A surface rich in lysine, arginine and aspartate poses a chemical problem: a binder must accommodate opposite charges lying side by side while also covering the aromatic rings among them. Such was the site on this YozE family protein from Achromobacter. All structures and binding effects described here were predicted, and none was measured.

Target sequence: MKYTEFSQWLGQQRERNDPVGDLARDAFDDKRTYKLRSLAEWLSYLDSVGVGSGDAAALACKKAWAEYEAGLNW

Starting antibody Fv: VH: QVQLQQSGAELMNPGASVKISCKSTGYNVTYYLTEWVKQRPGHGLEWMGEIWAGIGIINHNEKFKGKAIFTADASSNTAYMELSSLTSEDSAVYYCARLLNYRDEDEDYWGQGTLVTVSA VL: DVLMTQTPLSLPVSLGDQASISCRSSQTLLISDVIIFLEWYLQKPGQSPKLLIYKASNRASGVPDRVSGSGSGTDFTLKISRVEAEDLGVYYCFQDLNDPDTFGGGTKLEIK

Numbering runs sequentially along each chain. Binder residues are marked VH or VL, and unmarked residues belong to the target. Each mutant was built on the baseline, the best design up to that point.

The first mutant combined VH R103Q and VL S32A. The arginine had hydrogen-bonded to the backbones of D26 and D29 and lain against D29 and D30, while the serine touched F28. It ranked worse, and no reliable binding geometry emerged. Removing a positive charge beside these aspartates was a plausible cause, though the serine could also have mattered.

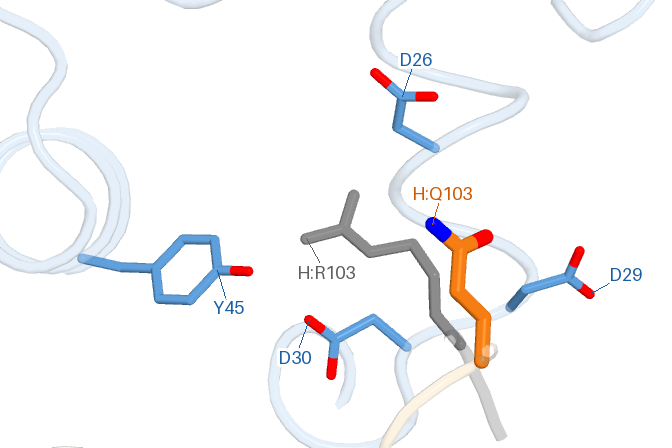
VH R103Q near D26, D29 and D30, with the old side chain gray, the new one orange and target residues blue. Each close-up shows one of several predicted models, with close polar atoms joined by dashes; the text follows the consensus of the predictions, so the two can differ.

VH Y32M replaced a ring that grazed R32, and VL S32N changed the serine against F28. The pair scored level with the baseline and was not kept. Methionine found no lasting contact, and asparagine lay against G11. A new salt bridge from VL E39 to K31 may have offset the lost backbone hydrogen bond from VH Y31 to R32.

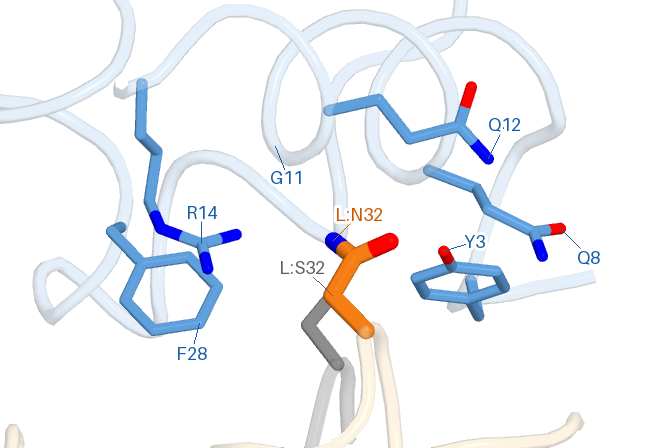
VL S32N with Q8, G11, R14 and F28.

Next came VH N101W and VL D99F. The asparagine had hydrogen-bonded to D30 and the K31 backbone, and the aspartate had paired with K2. The modelled interface deteriorated. Tryptophan bonded backbone to backbone with K31 and covered K31 and R32, while phenylalanine met Y3. The added packing probably failed to repay the lost polar bonds to D30 and K2.

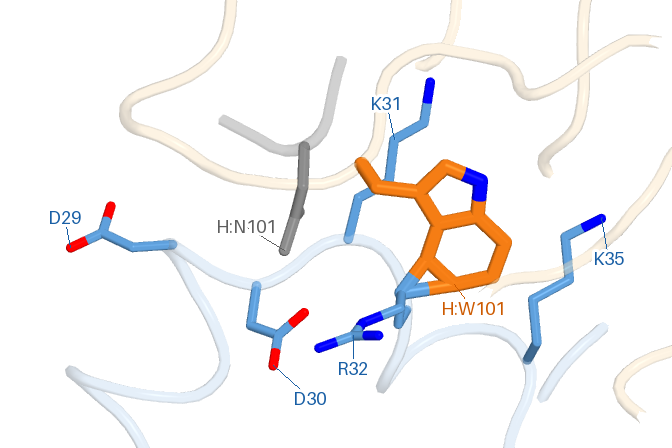
VH N101W with D30, K31 and R32.

VH I55Q altered a side chain nestled against E41, S44 and Y45, and VH Y102S removed a ring resting on D29 and K31. This mutant scored far below the baseline and could not be placed with confidence. Both mutations gave up nonpolar surface, so either might have been responsible.

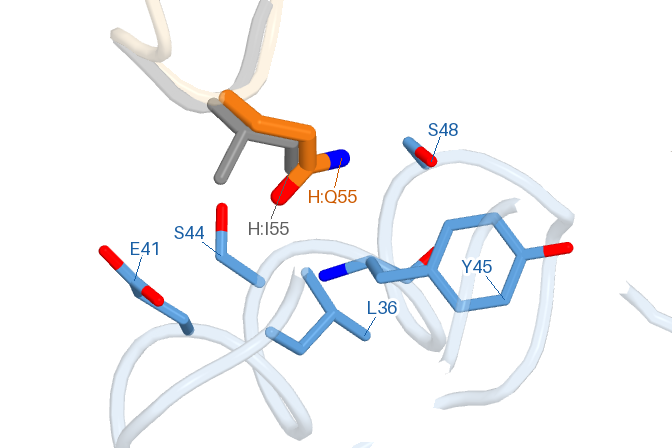
VH I55Q, laid onto the earlier design's pose, with E41, S44 and Y45.

The same positions, with the same contacts at stake, then received VH I55A and VH Y102D. The result ranked far worse, again without a dependable geometry. Alanine may have been too short to fill the space, and aspartate may have been repelled by D29.

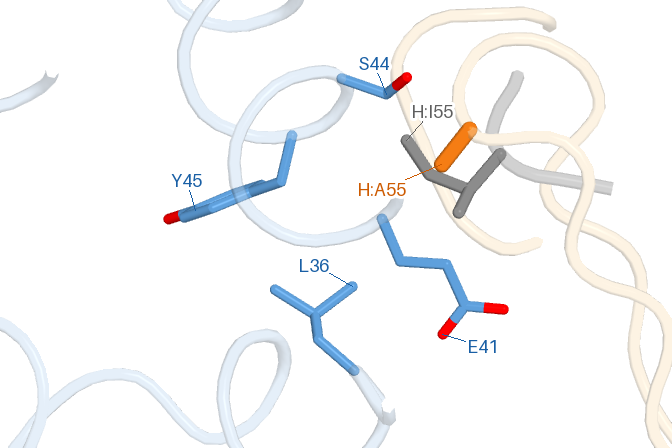
VH I55A with L36, E41, S44 and Y45.

VH Y31H and VH Y32F changed neighboring tyrosines. The former had touched S48 and bonded to R32 through backbone, while the latter only brushed R32. The ranking hardly moved, and the baseline stayed. Histidine made only glancing contacts, but phenylalanine settled against R32, perhaps in compensation.

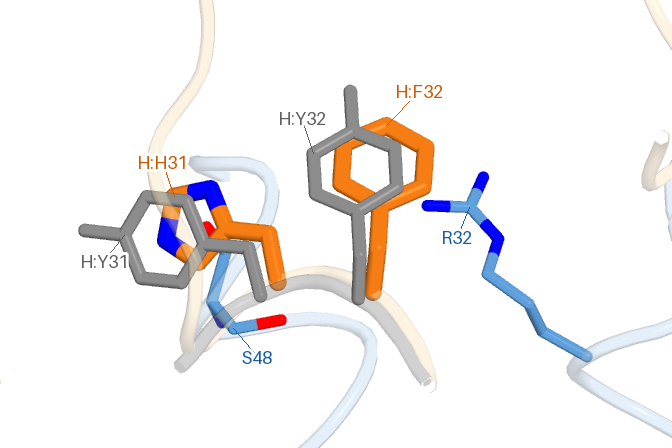
VH Y31H and VH Y32F with R32 and S48.

VH L33I reshaped a leucine lying on K35. With it came VL D96Q, at an aspartate that had a salt bridge to K31 and a backbone hydrogen bond to K2. The mutant scored above the baseline and replaced it. Isoleucine stayed on K35, and glutamine hydrogen-bonded to K31. Elsewhere, VH N101 gained packing on K31 and R32, and VH E105 paired with R32, though VH Y31 lost its bond there. This rearrangement may have outweighed the lost salt bridge.

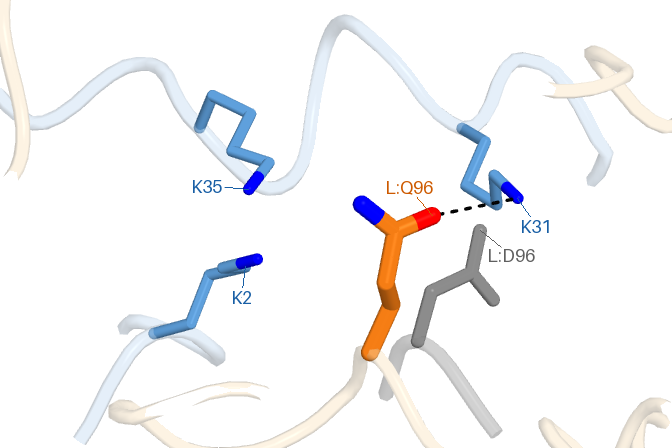
VL D96Q with K2, K31 and K35.

VH N101T shortened an asparagine that now touched D30, K31 and R32, and VL F37L replaced a ring against K31 and Y34. The modelled interface improved, so both were carried forward. Threonine bonded backbone to backbone with K31 and lay on R32, while leucine kept the ring's partners. VH I33 reached R32, and VH Y31 recovered its bond. Evidently the hydrogen bond to D30 was dispensable here, and the more compact side chains may have seated better.

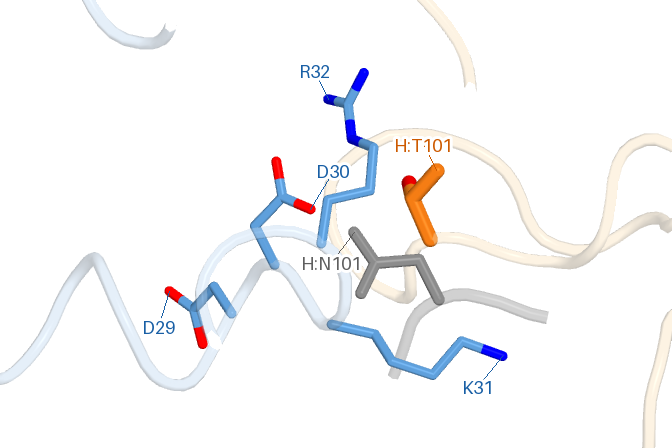
VH N101T with D30, K31 and R32.

VH I33T, VL T28Y and VL S32G followed. The isoleucine had rested on R32 and the serine on F28, while the threonine had no regular partner. Together they ranked worse. The new threonine scarcely reached R32, tyrosine found no partner, and glycine traded F28 for a backbone hydrogen bond to Q8. Thinner packing was the likely cost.

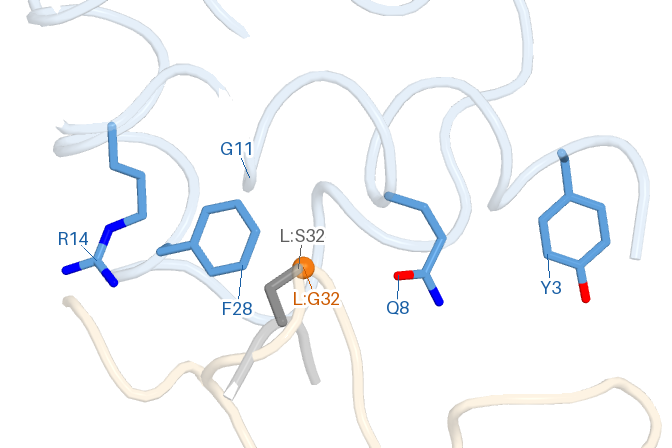
VL S32G with Q8, G11 and F28.

VH I55V trimmed the side chain against E41, S44 and Y45, VL V34D changed a valine by then touching R14, and VL D101E lengthened an acid paired with K35. This mutant ranked better and became the baseline. The new valine kept the isoleucine's contacts, aspartate formed a salt bridge with R14 and touched F28, and glutamate reached both K2 and K35. Fuller charge pairing probably helped, although no mutation was tested alone.

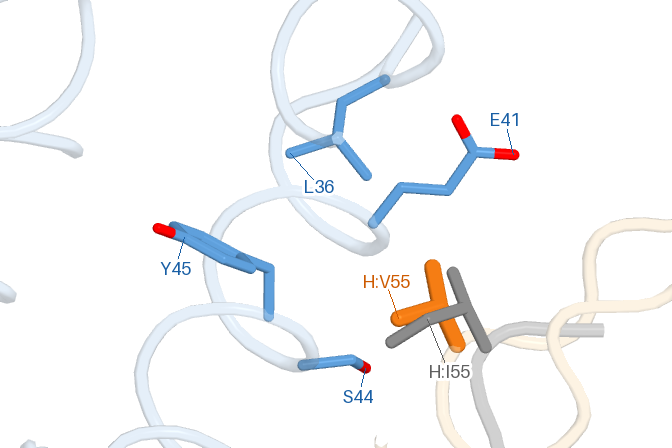
VH I55V with E41, S44 and Y45.

Another mutant joined VH Y102Q, VL I35D and VL N98E. The tyrosine had covered K31, the isoleucine had covered F28, and the asparagine had skimmed M1 and K2. The modelled interface deteriorated sharply. Glutamine shifted to D30, aspartate hydrogen-bonded to Y34, and glutamate made no stable contact. VH L100 also lost its backbone bond to K31. Polar groups apparently substituted poorly for the nonpolar cover.

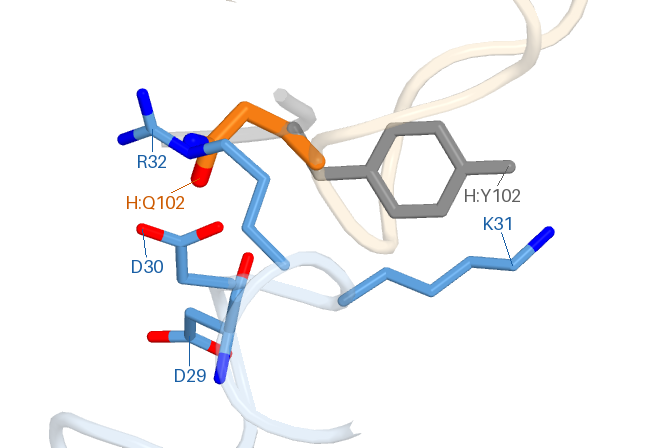
VH Y102Q with D29, D30 and K31.

VH T101D placed an acid where threonine held the K31 backbone and touched R32, and VH D104N neutralized a residue with no consistent contact. They scored below the baseline. The new aspartate kept those contacts and paired with R32, while asparagine only grazed R32. But the aspartate also sat close to D30, and that repulsion may have outweighed the salt bridge.

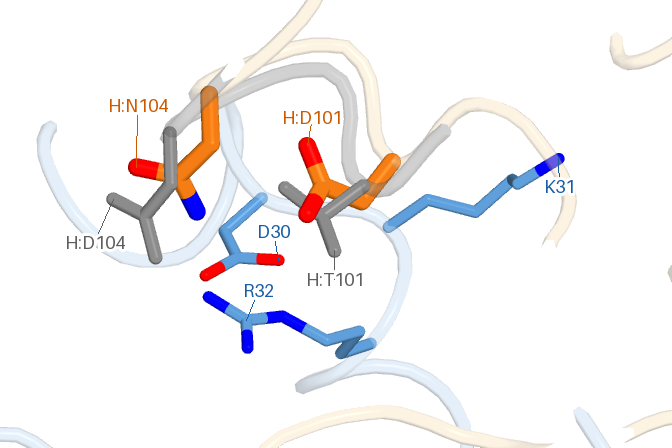
VH T101D and VH D104N with D30, K31 and R32.

VH Y32L and VL N98R altered light contacts with R32 and with M1 and K2, respectively, while VH L100I changed a residue bonded to K31 through backbone. The combination ranked worse. Leucine lost touch with R32, the other positions kept their contacts, and VH R103 left V49. These small differences offered no clear explanation.

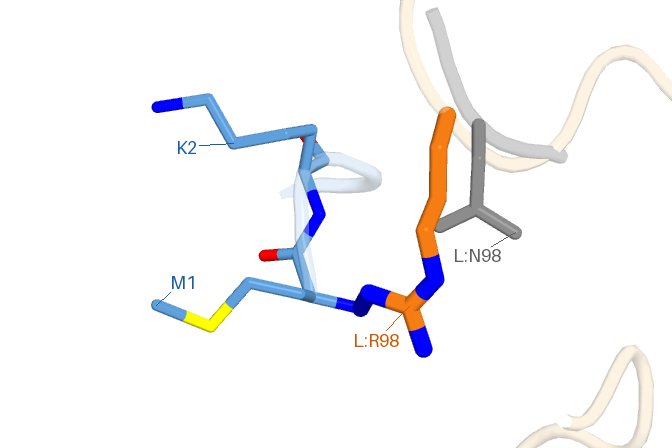
VL N98R with M1 and K2.

VH D104S changed the unengaged aspartate, and VL I31L moved the branch point of a side chain against Y3 and Y34. This pair scored below the baseline. Serine remained unengaged, and leucine kept Y34 but exchanged Y3 for Q8. VL L97 also lost Y3, and VL S32 lost F28, suggesting that shape mattered beside these rings.

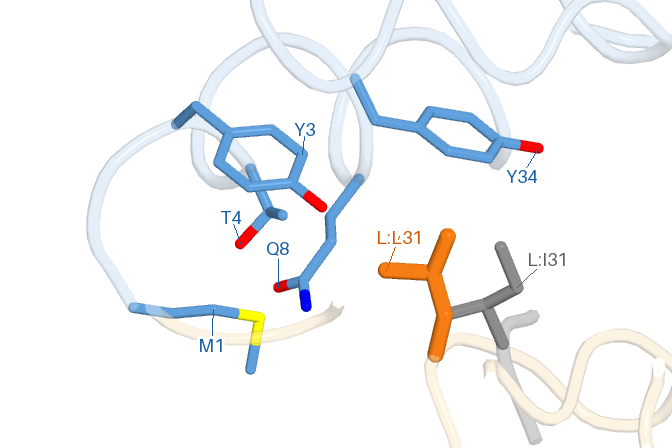
VL I31L with Y3, Q8 and Y34.

VH Y32A removed the ring grazing R32, and VH V55Y enlarged the residue against E41, S44 and Y45. The mutant ranked far worse. Alanine made no lasting contact. The new tyrosine kept S44 and Y45, lost E41 and hydrogen-bonded to S48, while VH Y31 lost both S48 and R32. The bulky ring may have displaced it, or the alanine may have left it unsupported.

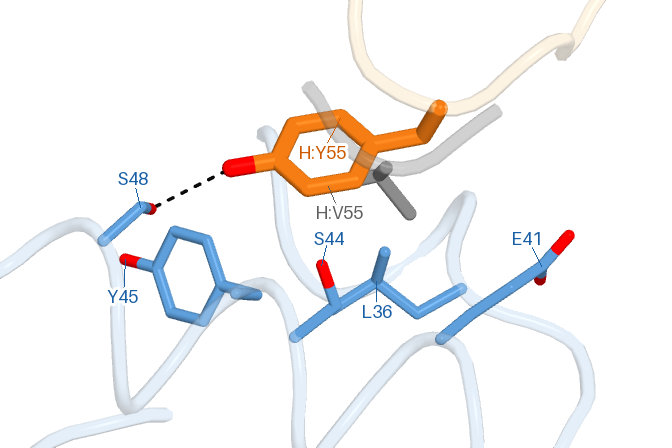
VH V55Y with E41, S44, Y45 and S48.

The best design overall carried VH L33I, I55V and N101T with VL V34D, F37L, D96Q and D101E. It ranked far better than the start, with a moderately confident predicted interface.

Final design: VH: QVQLQQSGAELMNPGASVKISCKSTGYNVTYYITEWVKQRPGHGLEWMGEIWAGVGIINHNEKFKGKAIFTADASSNTAYMELSSLTSEDSAVYYCARLLTYRDEDEDYWGQGTLVTVSA VL: DVLMTQTPLSLPVSLGDQASISCRSSQTLLISDDIILLEWYLQKPGQSPKLLIYKASNRASGVPDRVSGSGSGTDFTLKISRVEAEDLGVYYCFQQLNDPETFGGGTKLEIK

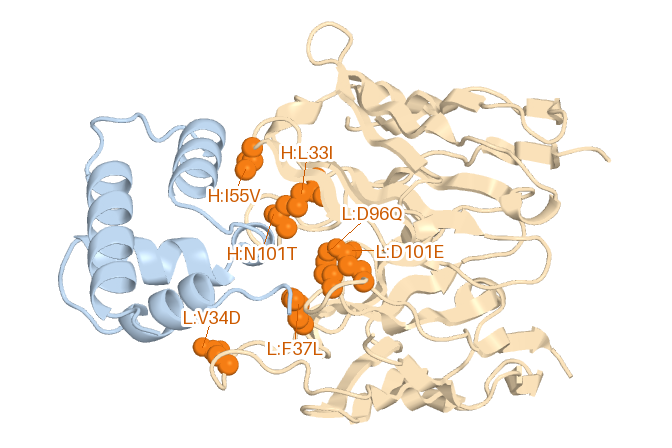
The final complex, with the target pale blue, the binder pale orange and side chains differing from the start as orange spheres.

The predictions favored acids facing the target's outlying positive charges: VH E50, VL D99 and VL E101 around K2 and K35, and VL D34 at R14. The central K31 was held by backbone bonds from VH L100 and a small, neutral VH T101, together with VL Q96, VL E39 and the ring of VH Y102. Branched nonpolar side chains suited VH 33, VH 55, VL 31 and VL 35, while VH W52 lay against R32, L36 and Y45 throughout the best designs.

Since mutations always came in groups, the cautions remained inferences. The predictions argued against an acid beside D30, removing VH R103, polar replacements for VH Y102 or VL I35, and a tiny, polar or bulky residue at VH 55.